The target is a PF08922 domain protein from Leptospira.

Target sequence: MNSITIQFQATVWIYPGKGGWHFLTLPIKTSKEVRTILDKMPRSWGMVPVIAQIGVTNWNTSIFPEKNSIKYVLPLKADIRKKEKITVNQKIRVSITIQF

Starting nanobody, numbered sequentially along the chain: EVQLLESGGGEVQPGGSLRLSCAASGFTIDGSIMSWYRQAPGKQREWVSTINFLGATFYAESVKGRFTISRDNAKNTLYLQMSSLRAEDTAVYYCAKAPFDFESDGPFDPLFDYWGQGTLVTVKP

In silico complex, binder last:
Amino acid sequence: MNSITIQFQATVWIYPGKGGWHFLTLPIKTSKEVRTILDKMPRSWGMVPVIAQIGVTNWNTSIFPEKNSIKYVLPLKADIRKKEKITVNQKIRVSITIQF
Amino acid sequence: EVQLLESGGGEVQPGGSLRLSCAASGFTIDGSIMSWYRQAPGKQREWVSTINFLGATFYAESVKGRFTISRDNAKNTLYLQMSSLRAEDTAVYYCAKAPFDFESDGPFDPLFDYWGQGTLVTVKP
């Protein structure tokens, strides 16, 4: 099994609408690295499973492509935000690991 | 209760156009991942197109450039605009919803678990 770990910084934002969903937007450079890895994966519709890590906490989640952009977003689950004391507009450092 | 109801199918000549609709109830299509699939007689079900919760769209190579997926959040309705139709596009078309929840542990390789009854598209030879 092969894996690649990518690190980035991004600012927390809230999805407009129900649920108060919190996200990070992967920077353009990081998003391009993801897309290079995906050329090696048999995917039909763009959702990418990752292991995310902030501070000492890691969790299984996915990143999702944005409309009309090469960028991806990473959801921040409520229990992860509580444990790592993450709030909207905070700039945080994140690692994601993609297994392929 | 989640329900998906497709409409807009019919008979059309090669090169023609149709717009399929999928009326959703029991959930909000905004914030969901929605897809179209199709199944021709005697063949396995085939993915056609997906729109994710951010509005990003994806297409099977066989329909790229000819089909457009879209949604109207106010009407809670998913659409598939089909143009330049060919005989091989003849199939029953289904809309589908992924059982996606951002608060669940992932990763998910989502299987679409809510399906409509389908609408038949026939393209004359």

All structures and shifts in binding described here are computed predictions, unconfirmed by measurement.

The first variant combines N52->Y, F53->M and F108->M. In the binder's CDR2, N52 hydrogen-bonds to the backbone of target P65, while F53 rests on target F23 and F64 and bonds through its backbone to Y15. F108, in CDR3, lies against target M47. The predicted grip on the target loosens greatly. No reliable bound structure emerges, and the blame cannot be divided among the changes.

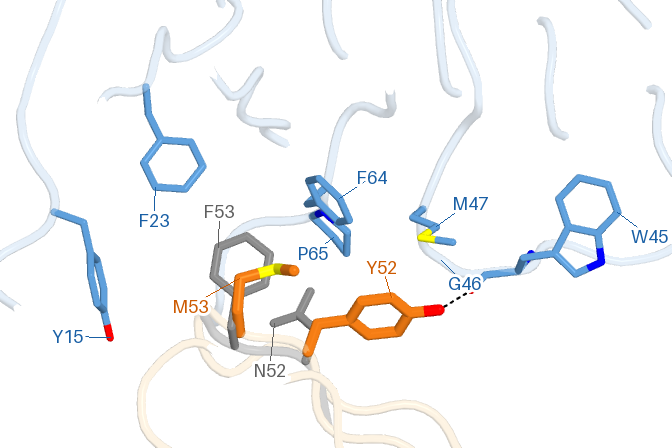
N52->Y and F53->M near target Y15, F23, F64 and P65, with old side chains gray, new ones orange and target residues blue. Each close-up shows one of several predicted models, with close polar atoms joined by dashes; the text follows the consensus of the predictions, so the two can differ.

F58->Y adds a hydroxyl to a CDR2 ring that sits against target W45, G46 and P65. Compared with the starting design, still the running best, the computed binding verdict is unfavorable. The tyrosine keeps G46 and P65 but leaves W45, which binder F112 now touches. Losing the ring's contact with W45 may be the cost.

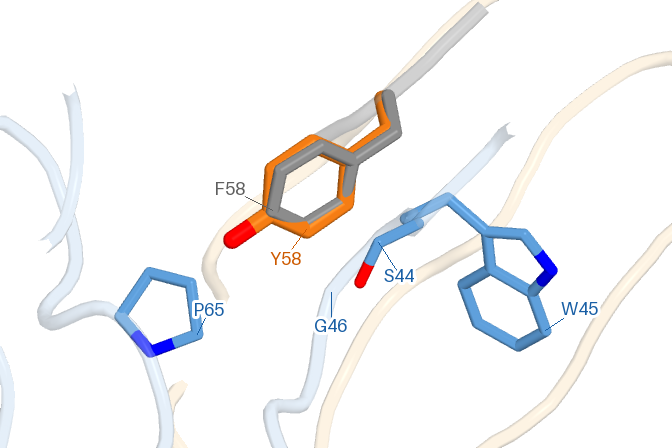
F58->Y beside target W45, G46 and P65.

Next come I33->L, F58->V and D105->L. Binder I33, in CDR1, touches target W45 and F64; binder F58 covers W45, G46 and P65; and D105, in CDR3, forms a salt bridge with target K77. Upon these changes, the complex is predicted to form far less readily. The binder's placement is uncertain, though giving up both an aromatic ring and a charge pair is a plausible cause.

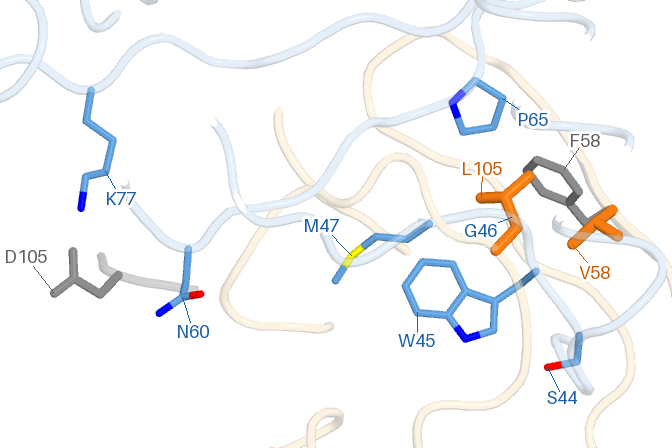
D105->L and F58->V, laid onto the earlier design's pose, with target W45, P65 and K77.

G106->K puts a long, charged side chain on a CDR3 residue whose backbone hydrogen-bonds to that of target N60. The predicted effect is that binding gets neither stronger nor weaker, and the change is not kept. The lysine finds no lasting partner, which suggests that the N60 bond is dispensable.

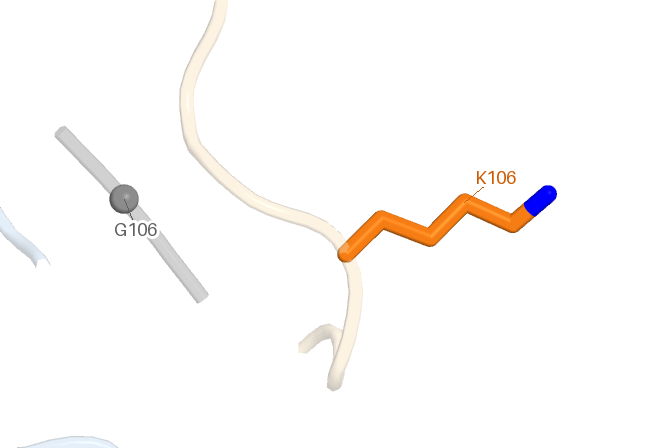
G106->K, with the old binder laid onto the new pose.

Another variant joins F53->V, L54->V and G106->L. Binder F53 meets target Y15, F23 and F64, its neighbor L54 lies against target Y15, E66 and V73, and binder G106 bonds to target N60. The modelled grip loosens sharply. There is no trustworthy pose to inspect, but the valines may be too short to fill the hydrophobic patch under CDR2.

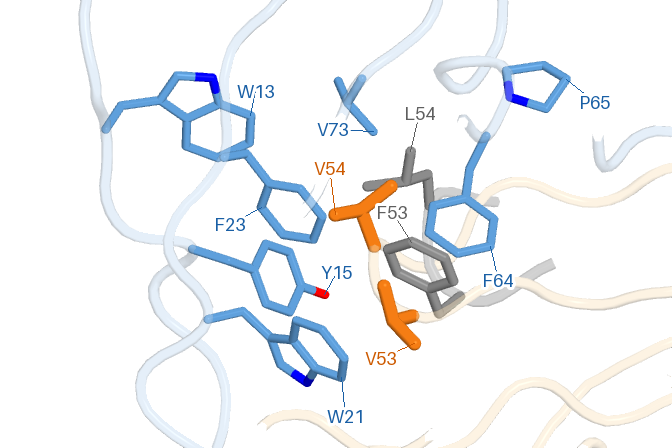
L54->V and F53->V with target Y15, F23, F64 and V73.

F53->L, alone, replaces the ring that rests on target F23 and F64 with a branched aliphatic group. The predicted verdict on binding is unfavorable. Leucine still reaches both residues and adds target W21, but the backbone bond to target Y15 is gone. New contacts elsewhere, such as binder L54 with target F23, do not compensate, so this aromatic cluster probably prefers a ring.

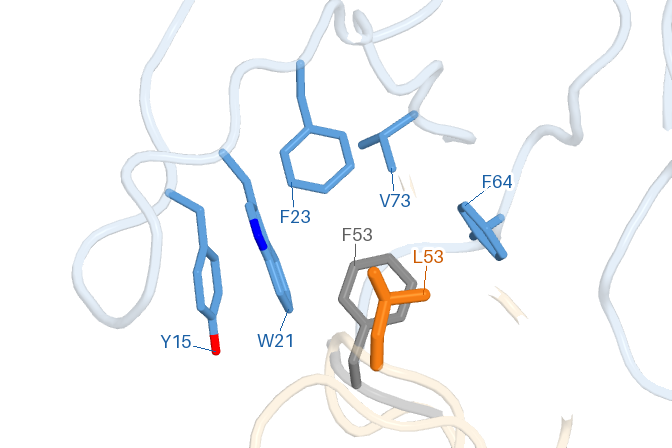
F53->L among target Y15, W21, F23 and F64.

F100->W, F102->E and D109->Y all fall in CDR3. Binder F100 touches target F64, binder F102 nestles among target W21, F23, F64 and P75, and binder D109 grazes target M47. The complex is expected to form less readily. The pose shifts: W100 adds W21, E102 retains only W21, Y109 has no stable partner, and binder E103 loses its bond to the backbone of target A78. A carboxylate in an aromatic patch is a likely culprit, though it is not tested alone.

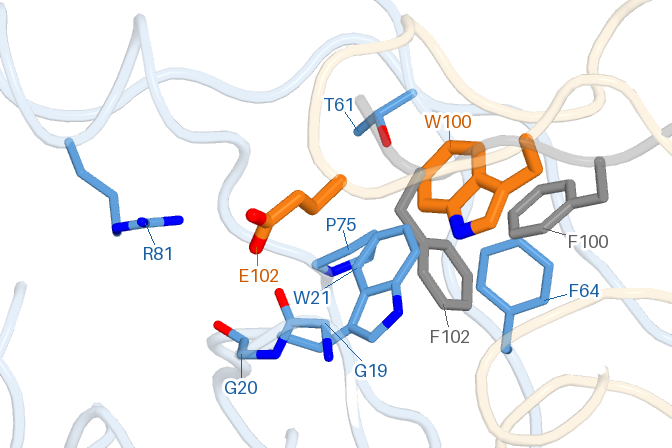
F102->E and F100->W near target W21, F64 and P75.

D30->G removes the CDR1 side chain that hydrogen-bonds to target Y15. The predicted effect is that binding gets weaker. Glycine makes no steady contact, and binder I33 and F58 both come away from target W45, so the aspartate may help seat the neighboring loops.

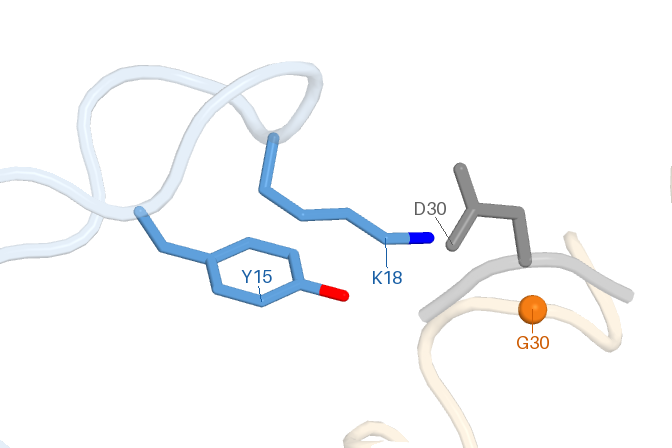
D30->G with target Y15 and K18.

E103->R reverses the charge of a CDR3 residue that lies along target K77 and hydrogen-bonds to the backbone of A78. The computed grip loosens greatly. Arginine only brushes target W21, binder D105 loses its salt bridge to K77, and binder I33 leaves target W45. Repulsion from target K77 and nearby R81 is a reasonable explanation.

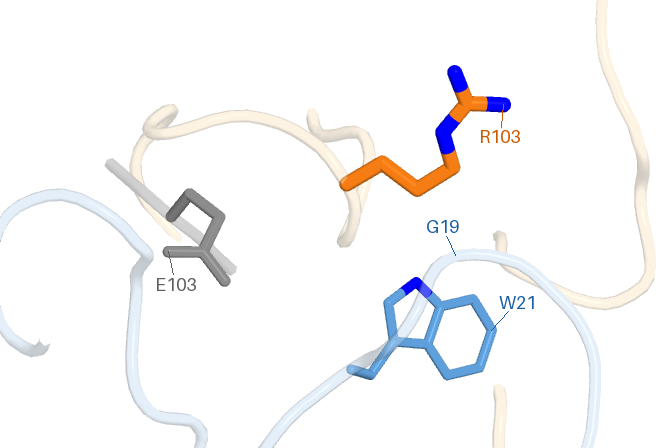
E103->R near target G19 and W21, with the old binder laid onto the new pose.

F53->N places a small polar amide where the binder's ring meets target F23 and F64. The predicted binding verdict is strongly unfavorable. The binder cannot be placed with confidence. Alongside the milder loss with leucine, this suggests that position 53 needs hydrophobic bulk, preferably aromatic.

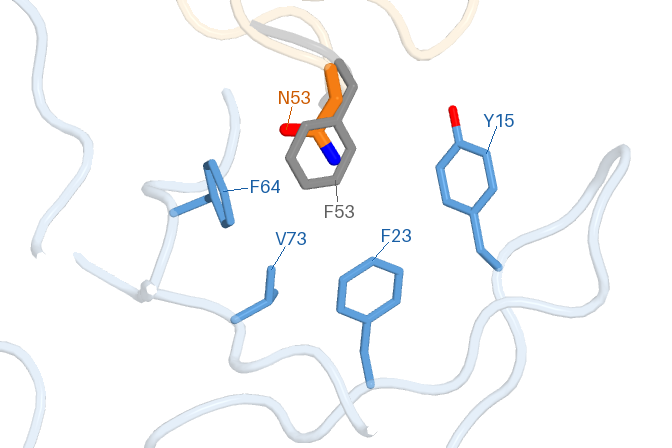
F53->N, laid onto the earlier design's pose, with target Y15, F23, F64 and V73.

L54->W, F58->L and F102->W resize three hydrophobic binder residues. L54 contacts target Y15, E66 and V73; F58 contacts target W45, G46 and P65; and F102 contacts target W21, F23, F64 and P75. Upon these changes, the modelled complex forms much less readily. No dependable arrangement results, so contacts cannot show which change is responsible.

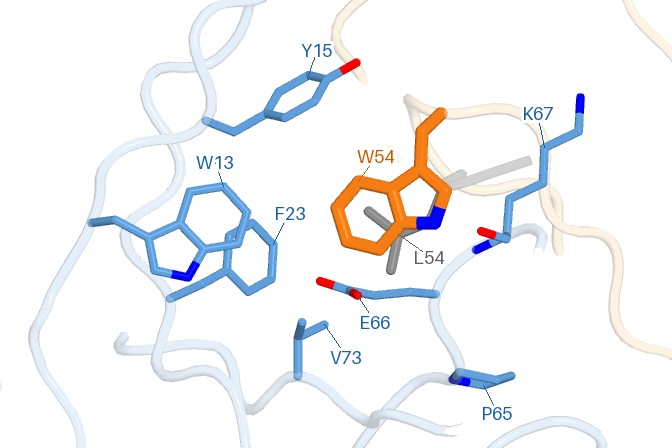
L54->W beside target Y15, E66 and V73.

E103->L, F108->Y and D109->V alter CDR3, where E103 engages target K77 and A78, F108 leans on target M47 and D109 skims it. The predicted effect is weaker binding. L103 turns to target W21, Y108 keeps M47 while adding target P49 and a backbone bond to S62, and V109 holds no contact. Losing the acid at 103 may outweigh these gains, in keeping with the arginine result.

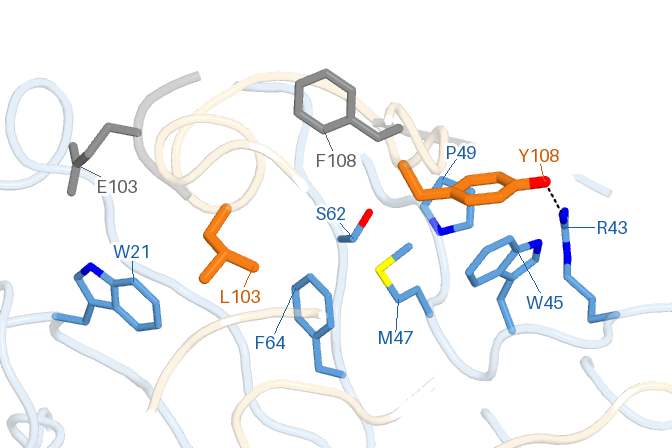
F108->Y and E103->L with target W21, M47, P49 and S62.

T50->V, F58->Y and F102->W come together next. Binder T50 and F58, in CDR2, both touch target W45, and binder F102 sits among target W21, F23, F64 and P75. The predicted grip neither tightens nor loosens, and the starting design remains the running best. Each new residue keeps its predecessor's partners, binder F53 gains packing with target Y15 and V73, and binder E103 pairs with target R81. Y58 holds on to W45 here, which may be why it is tolerated in this company.

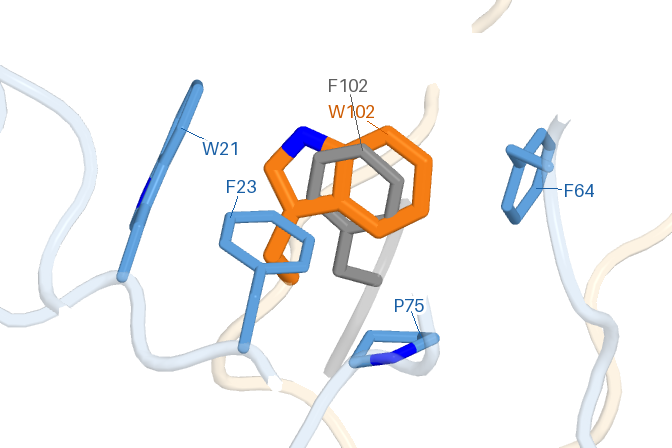
F102->W among target W21, F23, F64 and P75.

L111->R changes a CDR3 residue that has no persistent contact with the target. The computed binding verdict is favorable, and this variant becomes the running best. Arginine makes no lasting contact either. Elsewhere, binder F53 settles against target Y15, binder D101 hydrogen-bonds to target W21, and binder E103 now uses its own backbone to bond to target A78, while binder D105 loses its bridge to target K77. The benefit is probably indirect, through the shape of the loop.

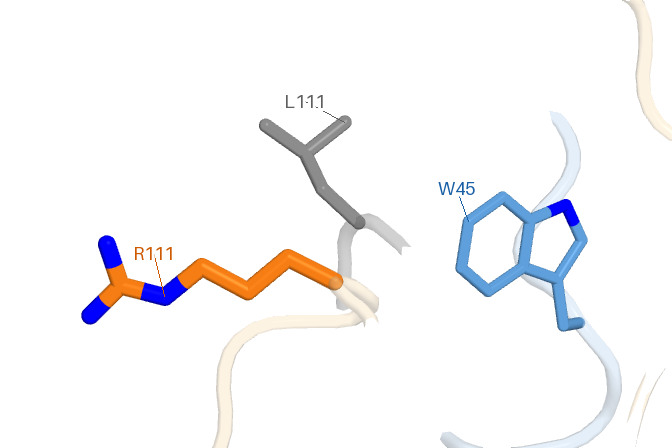
L111->R with target W45.

With R111 carried forward, S104->I enlarges a small polar CDR3 residue that just grazes target K77. The complex is predicted to form far less readily. Isoleucine finds no partner, and the contacts newly gained by binder F53, D101 and E103 disappear. A bulky, beta-branched residue may distort this stretch of the loop.

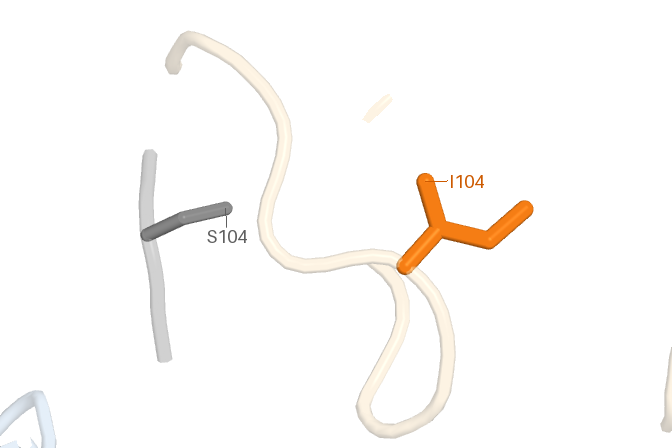
S104->I, with the old binder laid onto the new pose.

F102->P, G106->S and R111->G are made together in CDR3. In the running best, F102 lies among target W21, F23, F64 and P75, the backbone of binder G106 bonds to target K77, and R111 has no regular partner. The expected effect is that binding gets stronger, and all three changes pass into the running best. Proline keeps W21 and F23, while S106 and G111 make no steady contact. Binder F100 now reaches W21, and binder T28 and D30 hydrogen-bond to target K18, although some CDR3 contacts go, including that of D101 with W21. A reshaped loop may seat the binder better, but this variant alone credits no single change.

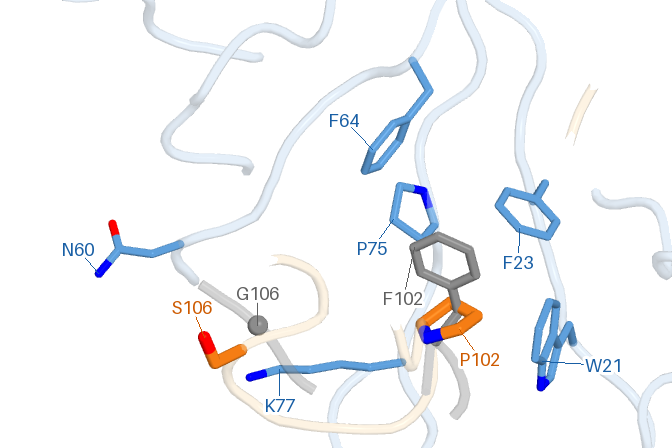
F102->P and G106->S with target W21, F23, N60 and K77.

P102->F puts phenylalanine back where the binder's proline touches target W21 and F23. The modelled grip loosens. The ring keeps both and adds target P75, yet binder T28, F100 and F108 lose their contacts with target K18, W21 and W45, respectively. Proline thus appears to contribute in this background, perhaps by constraining the backbone or leaving room for F100.

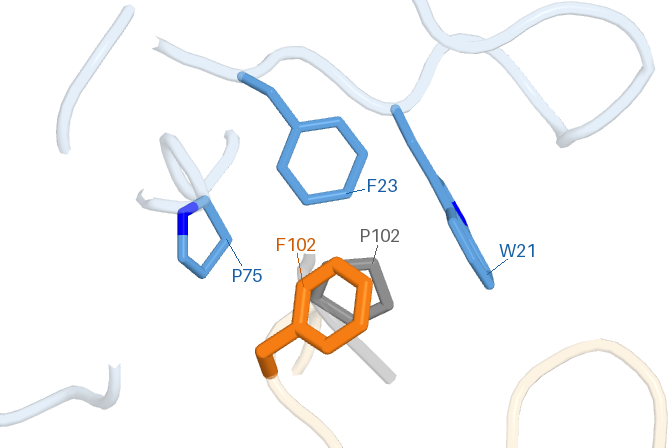
P102->F beside target W21, F23 and P75.

Another variant joins P102->F with I29->T and F100->Y. Binder I29, in CDR1, has no stable target contact, binder F100 rests on target W21 and F64, and binder P102 on W21 and F23. The predicted binding verdict is neutral, so the running best stands. T29 remains unengaged and Y100 only skims target M47, while F102 spans target W21, F23, F64 and P75. Binder D101 regains its bond to W21, and binder D105 loses its bridge to target K77. One or both companion changes seem to offset the cost of removing proline.

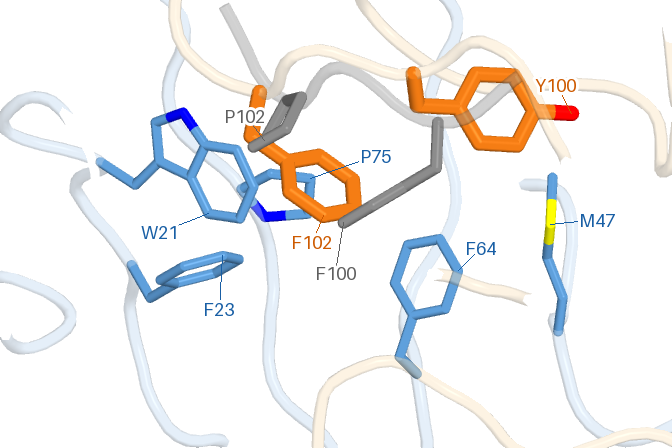
P102->F and F100->Y with target W21, F23, M47, F64 and P75.

The best design overall carries F102->P, G106->S and L111->G relative to the start. It is predicted to bind far better than the starting design, and its interface is modelled with confidence.

Final sequence: EVQLLESGGGEVQPGGSLRLSCAASGFTIDGSIMSWYRQAPGKQREWVSTINFLGATFYAESVKGRFTISRDNAKNTLYLQMSSLRAEDTAVYYCAKAPFDPESDSPFDPGFDYWGQGTLVTVKP

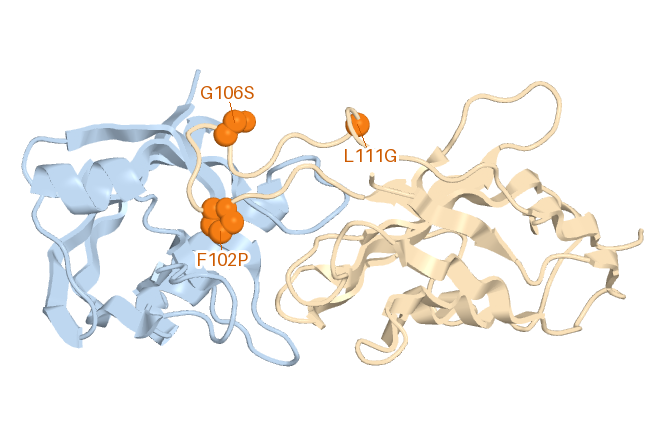
The whole final complex, with the target pale blue, the binder pale orange and side chains that differ from the start as orange spheres.

The predictions favor a binder that covers the target's aromatic residues with hydrophobic side chains. Binder position 53 does best as phenylalanine, against target Y15, F23 and F64, with L54 alongside. Binder I33, W47, T50, F58 and F108 surround target W45, and phenylalanine is the safer choice at 58. Binder F100 and P102 cover target W21, with proline preferred to phenylalanine in the final loop.

Among the polar contacts, the predictions favor aspartate at binder position 30, near target Y15 and K18, and glutamate at 103, facing target A78 and R81. Binder D105 pairs with target K77, though that bridge can be lost in a variant that improves. Positions 106 and 111 need no side-chain contact and probably matter through loop shape. The single changes to avoid are leucine and especially asparagine at 53, glycine at 30, arginine at 103 and isoleucine at 104. Combined changes also caution, less directly, against shrinking 58, resizing 54 or placing an acid at 102.